# Designing an antibody Fv against a bacterial HEAT repeat domain-containing protein

Target, a bacterial HEAT repeat domain-containing protein: MEFKEELKSKSPPRIKKAAQKIAKSKFGGYEQLLLDALKCLVERPNSWQAQSEVIRTLGFVGSSLSLEYLRELESKSHDATVLYKDIGFAICMINDVSNDSFSYILSILDTENDLLLSGACAAILTSGRVPDEKTINMLLSSVIKRDSDEGKVITPRCYIAAACYNWPQALTKGFLLACTESKWGGLIEIAESSLAGKKTKYVLV

Starting Fv, numbered sequentially along each chain: VH: EVQLVESGGGLVKPGGSLRLSCAASGYTFGKHSIHWVRQAPGKGLEWIGYIHPKTGGTHYNEKFKTRFTISVDKAKNSAYLQMNSLRAEDTAVYYCTRDNGRLYYLDYWGQGTLVTVSS VL: DIQMTQSPSSLSASVGDRVTITCRASEDIFNLLAWYQQKPGKVPKLLIYDTDTLQTGVPSRFSGTGSGTDYTLTISSLQPEDVATYFCQQYYDVPLTFGQGTKLEIK

Predicted complex (target, then binder):
């Protein structure tokens, strides 16, 4: 029940476990401790899984204070480049989901960093949000033009395919049918679930 | 206990065909993809392709796509590798393996079955 | 296709030595890397997935590190039973690809 000691422990496994529990129950009052722990983890080799969990947790419990630091991390190079997905997720959760906005995800539609965009799409999936028709068309257009995603397991395409389960089928059906032709069986499963109007049980990366 | 048991290997002449079987047990068959991997004597590992038992979706290494076909029988919890137009370089131990159900790392391997292609 | 290149192709070491095997991918694989051990006459066995997560039952002397294109398997204190060929494998993209293998022997 007390996470202060764990977050101060400087132990990546203990910090990771504490962050997971905070995220699951959305316990308040730990934002600064999570930020302090994250700043410590960033300097440590072999801590990327703990960094990932703390960043994701800040997406659920963070505020403008967390957003400021996450934007700093967004602009930096990371050895574990997969962390950009968690950064995009957390920024989108705080900036867009909490404020009923799409301004962040739309600002990064042309990014060369597919992981940032994938993370932002995961925030839409997690929140169950339904964009307006103009936003849907912009999101789908961005994803479709990234045709090199065929068979890759971390792409904006797979996260949008998962997120659009409750979007108007007239707008998404063509996109989802194309996803059922994927070289990756996970995307086929995701797309079939969304075509059925159901949130996928497939656990994305 | 998860088990994968290959069978159907043996000696076949060049140009011949052979069908390998993989019997799976100890887990929910439809929740994991089955992969075929081969290993020529004294050589490394080569991925052939996979089938998702739930969806029937298959993908192949392009090297094998025209000659090899992967299929599944859900009722028997079994996967198959049909190999046609066999060549001497297809001589190898053939493994069936499964992934973890989400990503394509291979957590359980069968014992392998030897295929020898020789005149 | 993503090419996986292991180094060295073979090595000999003494019991108790620290052993390092490297694997380089031709492009970023986002830590989606597994290591396999194949003892002589045996089938491959999963050791590590997601770069650094040990499979259940794998001794703690095995560890993995890396990011981007460069990955490393380490055995902290070599034991006689670790004589094997070790393979890396990426699972970021289809087709799945393996390194060519590293044969480890005891001096």
């Amino acid at each position: 029940m007390e996470f202060k000691e764990e977050l101060k422990s400087k132990s990546p496994p203990r910090i990771k476990k504490a962050a997971q529990k905070i995220a699951k129950s959305k316990f308040g009052g730990y934002e600064q401790l999570l930020l302090d722990a994250l700043k410590c983890l960033v300097e440590r080799p072999n801590s990327w899984q703990a960094q990932s969990e703390v960043i994701r947790t800040l997406g659920f419990v963070g505020s403008s204070l967390s957003l400021e630091y996450l934007r700093e991390l967004e602009s930096k190079s990371h050895d574990a480049t997969v962390l950009y997905k968690d950064i995009g997720f957390a920024i989108c959760m705080i900036n867009d989901v909490s404020n009923d906005s799409f301004s962040y995800i739309l600002s990064i539609l042309d990014t060369e960093n597919d992981l940032l965009l994938s993370g932002a799409c995961a925030a839409i999936l997690t929140s169950g949000r339904v964009p307006d028709e103009k936003t849907i068309n912009m999101l789908l257009s961005s994803v479709i033009k990234r045709d090199s995603d065929e068979g890759k397991v971390i792409t904006p395409r797979c996260y949008i395919a998962a997120a659009c389960y409750n979007w108007p089928q007239a707008l998404t059906k063509g996109f989802l049918l194309a996803c059922t032709e994927s070289k990756w069986g996970g995307l086929i499963e995701i797309a079939e679930s969304s075509l059925a109007g159901k949130k996928t049980k497939y656990v994305l990366v | 206990e998860v088990q994968l048991v290959e069978s159907g290997g043996g000696l076949v002449k060049p140009g011949g065909s052979l069908r390998l079987s993989c019997a799976a047990s100890g887990y929910t068959f439809g929740k994991h993809s089955i992969h075929w991997v081969r290993q020529a004597p004294g050589k490394g590992l080569e991925w052939i392709g996979y089938i998702h038992p739930k969806t029937g979706g298959t993908h192949y290494n392009e090297k094998f796509k025209t000659r090899f076909t992967i299929s599944v029988d859900k009722a028997k919890n079994s996967a198959y590798l049909q190999m046609n137009s066999l060549r001497a370089e297809d001589t190898a131990v053939y493994y069936c393996t499964r992934d973890n159900g989400r990503l394509y790392y291979l957590d359980y391997w069968g014992q392998g079955t030897l295929v020898t292609v020789s005149s | 296709d993503i090419q996986m290149t292991q180094s060295p192709s073979s090595l000999s070491a003494s019991v108790g030595d620290r052993v390092t095997i490297t694997c380089r991918a031709s492009e970023d694989i986002f830590n989606l890397l597994a290591w396999y051990q194949q003892k002589p006459g045996k089938v491959p066995k999963l050791l590590i997935y997601d770069t650094d997560t040990l499979q259940t039952g794998v001794p703690s002397r095995f560890s993995g590190t890396g990011s981007g294109t460069d990955y490393t398997l380490t055995i902290s204190s070599l034991q006689p039973e670790d004589v094997a060929t070790y393979f890396c494998q990426q699972y970021y993209d289809v087709p799945l690809t393996f390194g060519q293998g590293t044969k480890l022997e005891i001096k």

All structures and effects on binding here are computational predictions, not measurements.

## Round 1: heavy-chain Tyr104 to Asp

Heavy-chain Tyr104, in CDR-H3, lay against the target's Trp184 and hydrogen-bonded to its Gly185 backbone. The Asp form was predicted to grip far less tightly. It could not be placed reliably, perhaps because a short, charged side chain makes a poor partner for tryptophan.

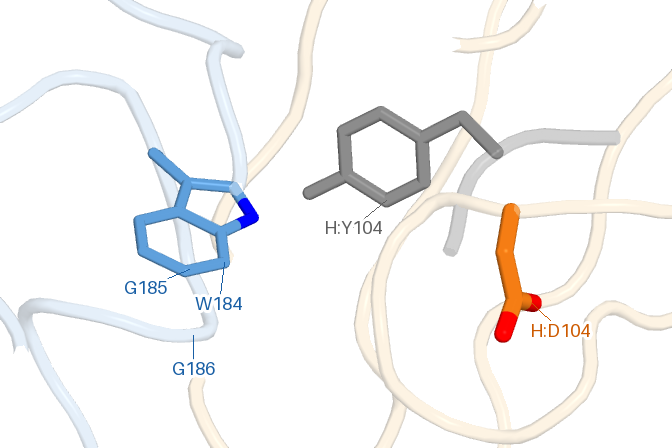
Heavy-chain Tyr104 to Asp near target Trp184 and Gly185, with the old side chain gray, the new one orange and target residues blue. Only one of the repeated predictions is pictured each time, with dashes for its possible hydrogen bonds; some don't hold up in repeat predictions, and the text doesn't count them.

## Round 2: light-chain Leu32 to Phe

Light-chain Leu32, in CDR-L1, rested on the target's Val153 and Ile154. Phe here strongly disfavored predicted binding. No dependable binding mode emerged; the ring may have been too bulky.

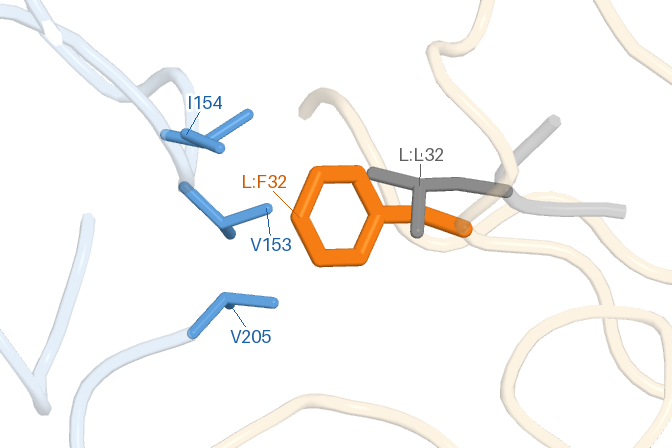
Light-chain Leu32 to Phe near target Val153 and Ile154.

## Round 3: heavy-chain Arg102 to Phe and light-chain Asp93 to Ile

Heavy-chain Arg102 touched the target's Tyr202 and Val203, with a backbone hydrogen bond to the former. Light-chain Asp93, in CDR-L3, met target Lys152. There was reason to expect stronger binding from the pair, and this design became the current lead.

Phe102 nestled among target Ile154, Trp184, Gly186, Ile190, Tyr202 and Leu204, its backbone now bonding to Trp184. Ile93 lay along target Gly151 and Lys152. Burying a ring in that largely hydrophobic pocket plausibly helped, but neither change was tested alone.

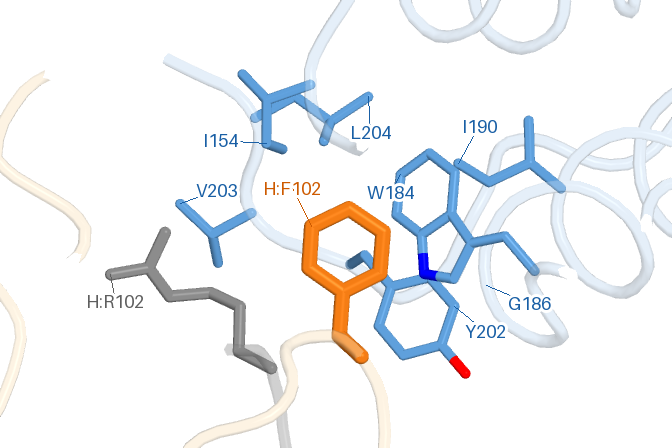
Heavy-chain Arg102 to Phe among target Ile154, Trp184, Ile190, Tyr202 and Leu204.

## Round 4: light-chain Leu32 to Ile

In the current lead, light-chain Leu32 only grazed the target's Val153. Ile improved computed binding and was carried forward. It contacted both Val153 and Ile154, while heavy-chain Leu103 gained contact with target Trp184. A compact, beta-branched side chain probably fitted better than either Leu or Phe.

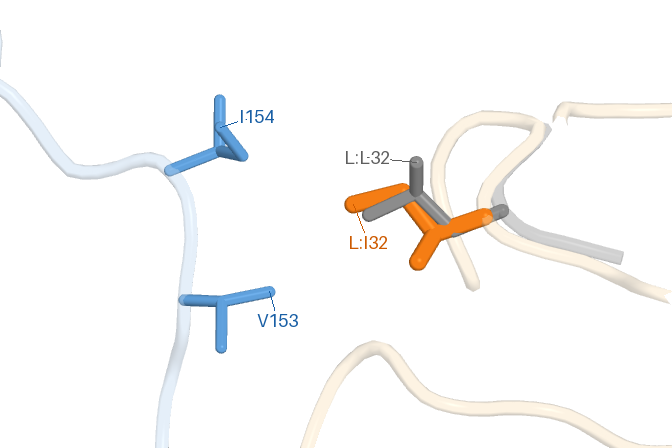
Light-chain Leu32 to Ile beside target Val153 and Ile154.

## Round 5: light-chain Asn31 to Leu and Tyr91 to His

Light-chain Asn31 sat against the target's Trp48 and Val82, while light-chain Tyr91 brushed target Val153. The double variant showed reduced binding in the model and was dropped. Both new residues kept those contacts, but light-chain Ile32 lost target Ile154 and heavy-chain Leu103 lost target Trp184. Either change might have unsettled the neighboring packing.

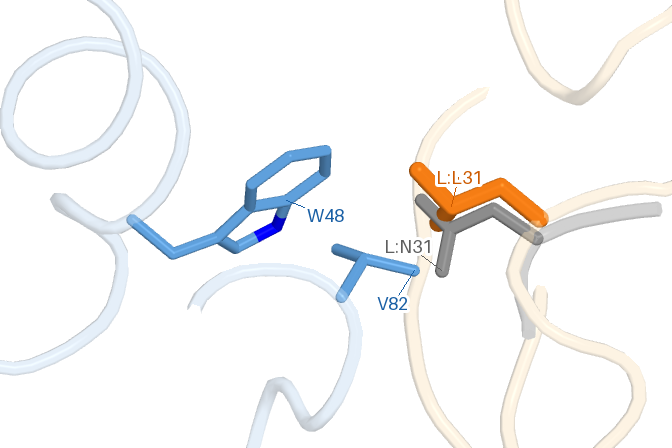
Light-chain Asn31 to Leu beside target Trp48 and Val82.

## Round 6: heavy-chain Leu103 to Phe and light-chain Asp28 to Glu

Heavy-chain Leu103 spanned the target's Val153, Ile154 and Trp184, and light-chain Asp28 hydrogen-bonded to target Thr81. With both changes, the binder was predicted to hold on much less firmly. Phe103 lacked the Trp184 contact, Glu28 merely skimmed Thr81, and nearby binder residues lost Ile154. Either larger side chain could have spoiled a close fit.

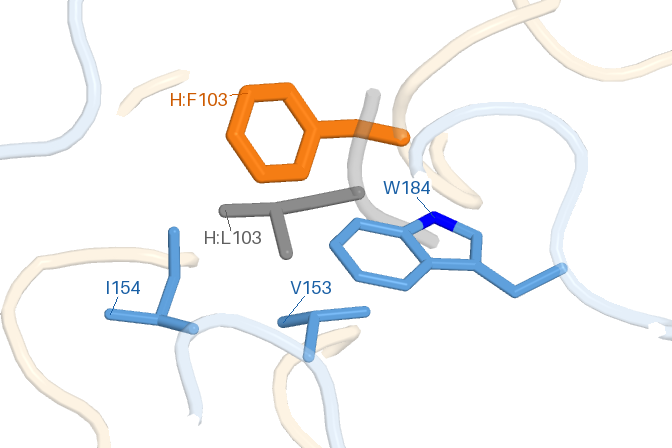
Heavy-chain Leu103 to Phe near target Val153, Ile154 and Trp184.

## Round 7: heavy-chain Phe102 to Ile and Tyr104 to Leu

Heavy-chain Phe102 filled the hydrophobic pocket, and heavy-chain Tyr104 leaned on the target's Val153 and Trp184. This form's modelled grip was far weaker. Ile102 kept the backbone bond but no longer packed against target Ile154, Trp184 or Leu204, and Leu104 hardly reached Trp184. The smaller side chains probably covered too little surface, though their shares of the loss could not be separated.

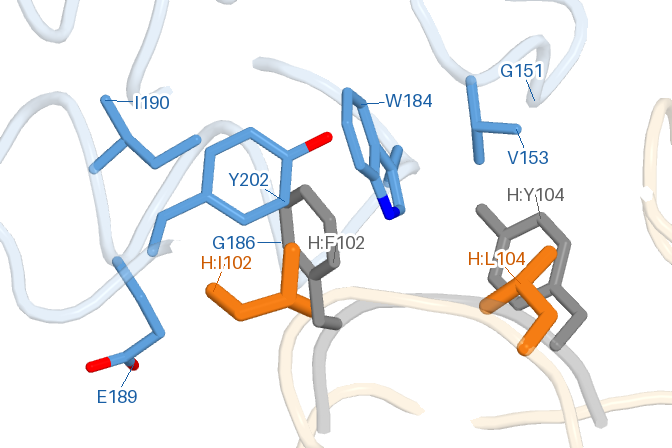
Heavy-chain Phe102 to Ile and Tyr104 to Leu near target Val153, Trp184, Ile190 and Tyr202.

## Round 8: heavy-chain Gly101 to Thr

Heavy-chain Gly101 lay in light contact with the target's Gly185, Gly186, Glu189 and Tyr202. Thr at this position disfavored computed binding. Its backbone gained a hydrogen bond to Tyr202, but neighboring Phe102 slid off target Ile154 and Trp184 toward Gly185 and Glu189. Glycine's size or flexibility may have let that ring seat properly.

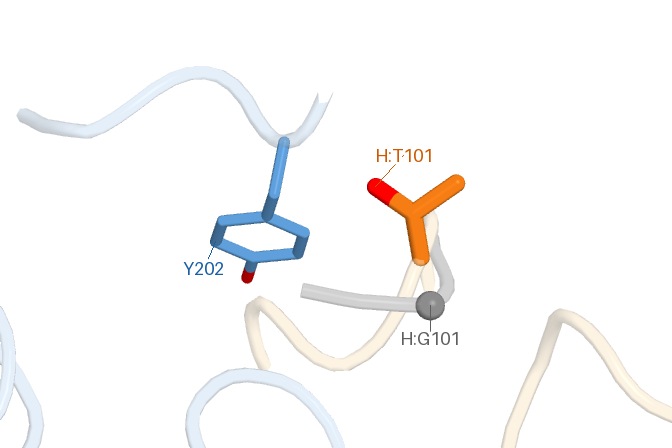
Heavy-chain Gly101 to Thr beside target Tyr202.

## Round 9: heavy-chain Phe102 to Leu and light-chain Asp28 to Thr

Heavy-chain Phe102 occupied the pocket by the target's Trp184 and Tyr202, and light-chain Asp28 bonded to target Thr81. These changes together were expected to make binding much weaker. The binder's placement became uncertain, and losing either the ring or the carboxylate could have been responsible.

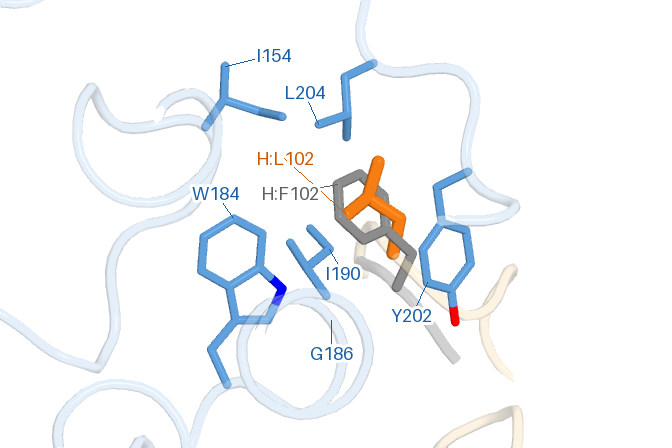
Heavy-chain Phe102 to Leu among target Ile154, Trp184, Ile190, Tyr202 and Leu204.

## Round 10: heavy-chain Lys54 to Leu

Heavy-chain Lys54, in CDR-H2, formed a salt bridge with the target's Glu192. Leu worsened predicted binding. It made no lasting contact, so the lost charge pair was the likely cost.

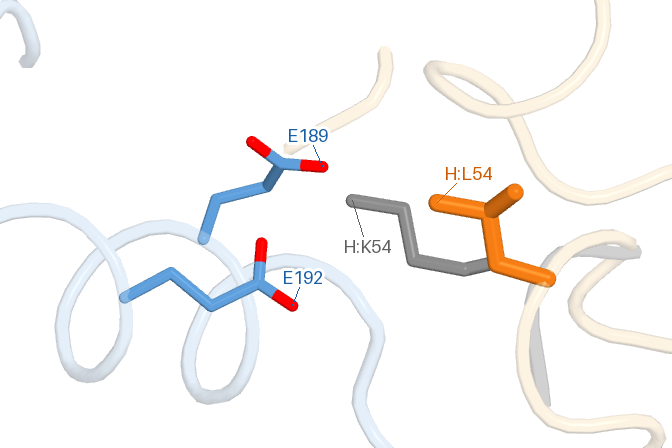
Heavy-chain Lys54 to Leu near target Glu189 and Glu192.

## Round 11: light-chain Tyr91 to Phe

Light-chain Tyr91 made only glancing contact with the target's Val153. The Phe variant showed sharply reduced binding in the prediction. It had no trustworthy docked position, which so slight a contact does not explain. The missing hydroxyl may have supported the binder's own loops.

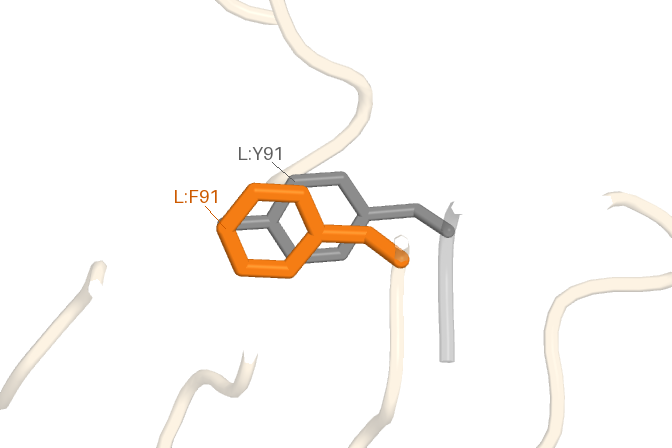
Light-chain Tyr91 to Phe, with no target residue close enough to be drawn.

## Round 12: light-chain Asn31 to Val

Light-chain Asn31 still lay against the target's Trp48 and Val82. With Val, the binder was predicted to hold the target more firmly, and this became the current lead. The contacts were unchanged, so they did not explain the gain. A small nonpolar group may suit this hydrophobic patch better than an amide; the larger Leu had been tried only alongside another change.

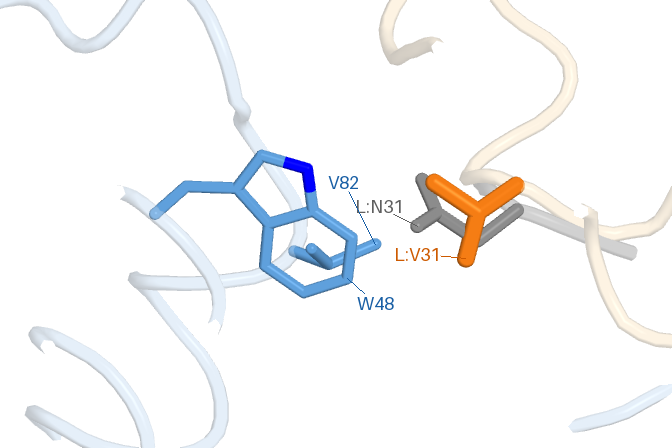
Light-chain Asn31 to Val beside target Trp48 and Val82.

## Round 13: heavy-chain Leu103 to Asn

Heavy-chain Leu103 covered the target's Val153, Ile154 and Trp184. The Asn form gripped less tightly in the model. It only brushed those residues, and a new backbone bond from heavy-chain Phe102 to target Gly186 did not compensate. A polar amide was probably a poor match for this greasy surface.

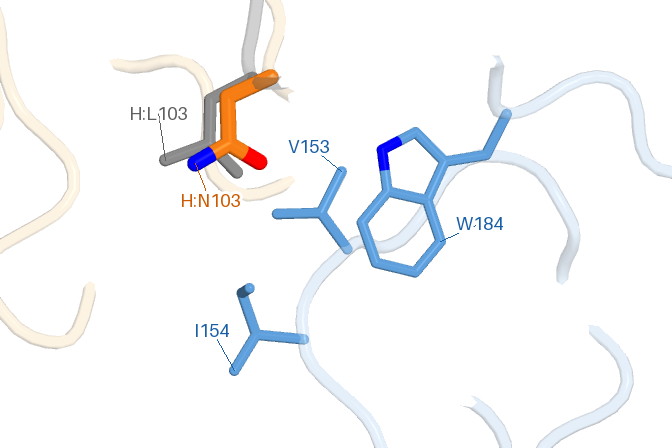
Heavy-chain Leu103 to Asn near target Val153, Ile154 and Trp184.

## Round 14: light-chain Asp28 to Pro

Light-chain Asp28 hydrogen-bonded to the target's Thr81. Pro here heavily disfavored predicted binding. It had no stable target contact, and light-chain Ser67 lost target Trp48, although heavy-chain Lys31 gained a salt bridge to target Glu189. The missing hydrogen bond probably mattered, and proline may also have distorted CDR-L1.

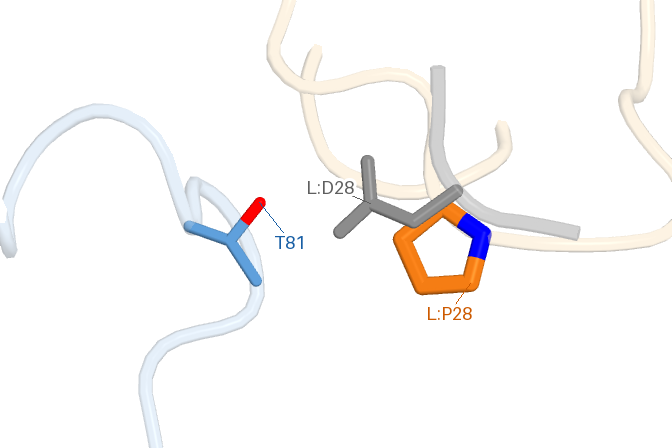
Light-chain Asp28 to Pro near target Thr81.

## Round 15: heavy-chain Lys54 to Ile and Leu103 to Lys

Heavy-chain Lys54 paired with the target's Glu192, and heavy-chain Leu103 lay over target Val153, Ile154 and Trp184. There was reason to expect far weaker binding from this combination. Neither new residue held a persistent contact, and heavy-chain Phe102 lost Ile154. Removing a salt bridge and putting a charge at a hydrophobic patch probably both hurt.

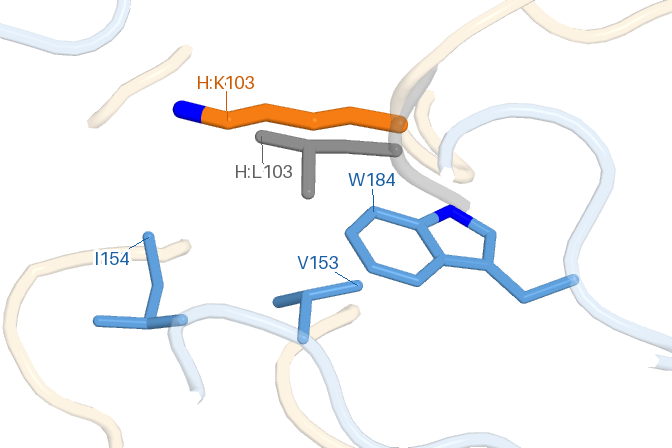
Heavy-chain Leu103 to Lys near target Val153, Ile154 and Trp184.

## Round 16: heavy-chain Tyr104 to Met

Heavy-chain Tyr104 rested against the target's Val153 and Trp184. Met left computed binding about the same, and the current lead was retained. It touched both residues only lightly, so contacts alone did not explain the tolerance. A long, flexible, uncharged side chain may substitute for the ring where Asp could not.

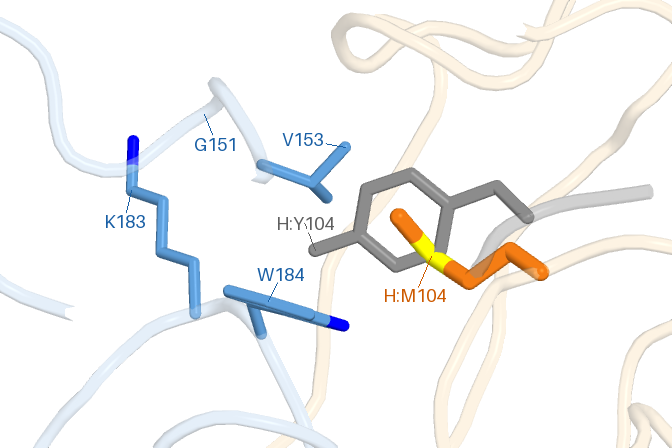
Heavy-chain Tyr104 to Met near target Val153 and Trp184.

## The final design

The best design, from round 12, carried heavy-chain Arg102 to Phe and light-chain Asn31 to Val, Leu32 to Ile and Asp93 to Ile. It was predicted to bind far better than the start, with a confidently modelled interface.

Final sequence: VH: EVQLVESGGGLVKPGGSLRLSCAASGYTFGKHSIHWVRQAPGKGLEWIGYIHPKTGGTHYNEKFKTRFTISVDKAKNSAYLQMNSLRAEDTAVYYCTRDNGFLYYLDYWGQGTLVTVSS VL: DIQMTQSPSSLSASVGDRVTITCRASEDIFVILAWYQQKPGKVPKLLIYDTDTLQTGVPSRFSGTGSGTDYTLTISSLQPEDVATYFCQQYYIVPLTFGQGTKLEIK

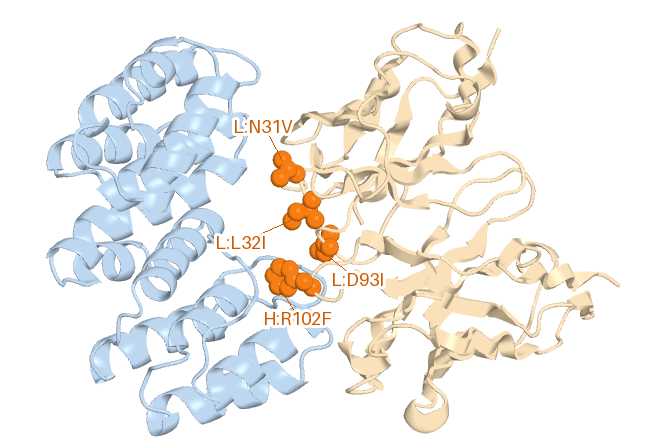
The final complex, with the target pale blue, the binder pale orange and side chains that differ from the start as orange spheres.

## What this target wants from a binder

The predictions favored a hydrophobic center supplied by CDR-H3. Heavy-chain Phe102 filled the pocket lined by target Ile154, Trp184, Ile190, Tyr202 and Leu204, although it was only ever introduced or replaced alongside another change. Next to it, the predictions preferred Gly at heavy-chain 101, Leu at 103 and Tyr or Met at 104.

On the light chain, they favored compact, beta-branched side chains: Val31 against target Trp48 and Val82, and Ile32 against target Val153. Light-chain Ile93 lay by target Lys152, but its own contribution was never isolated. Polar residues worth keeping were heavy-chain Lys54 for target Glu192, light-chain Asp28 for target Thr81, and light-chain Tyr91 despite its slight contact.

The predictions argued against polar or charged replacements facing target Val153, Ile154 and Trp184, a bulky ring at light-chain 32, and gaining a hydrogen bond at the expense of the central hydrophobic packing.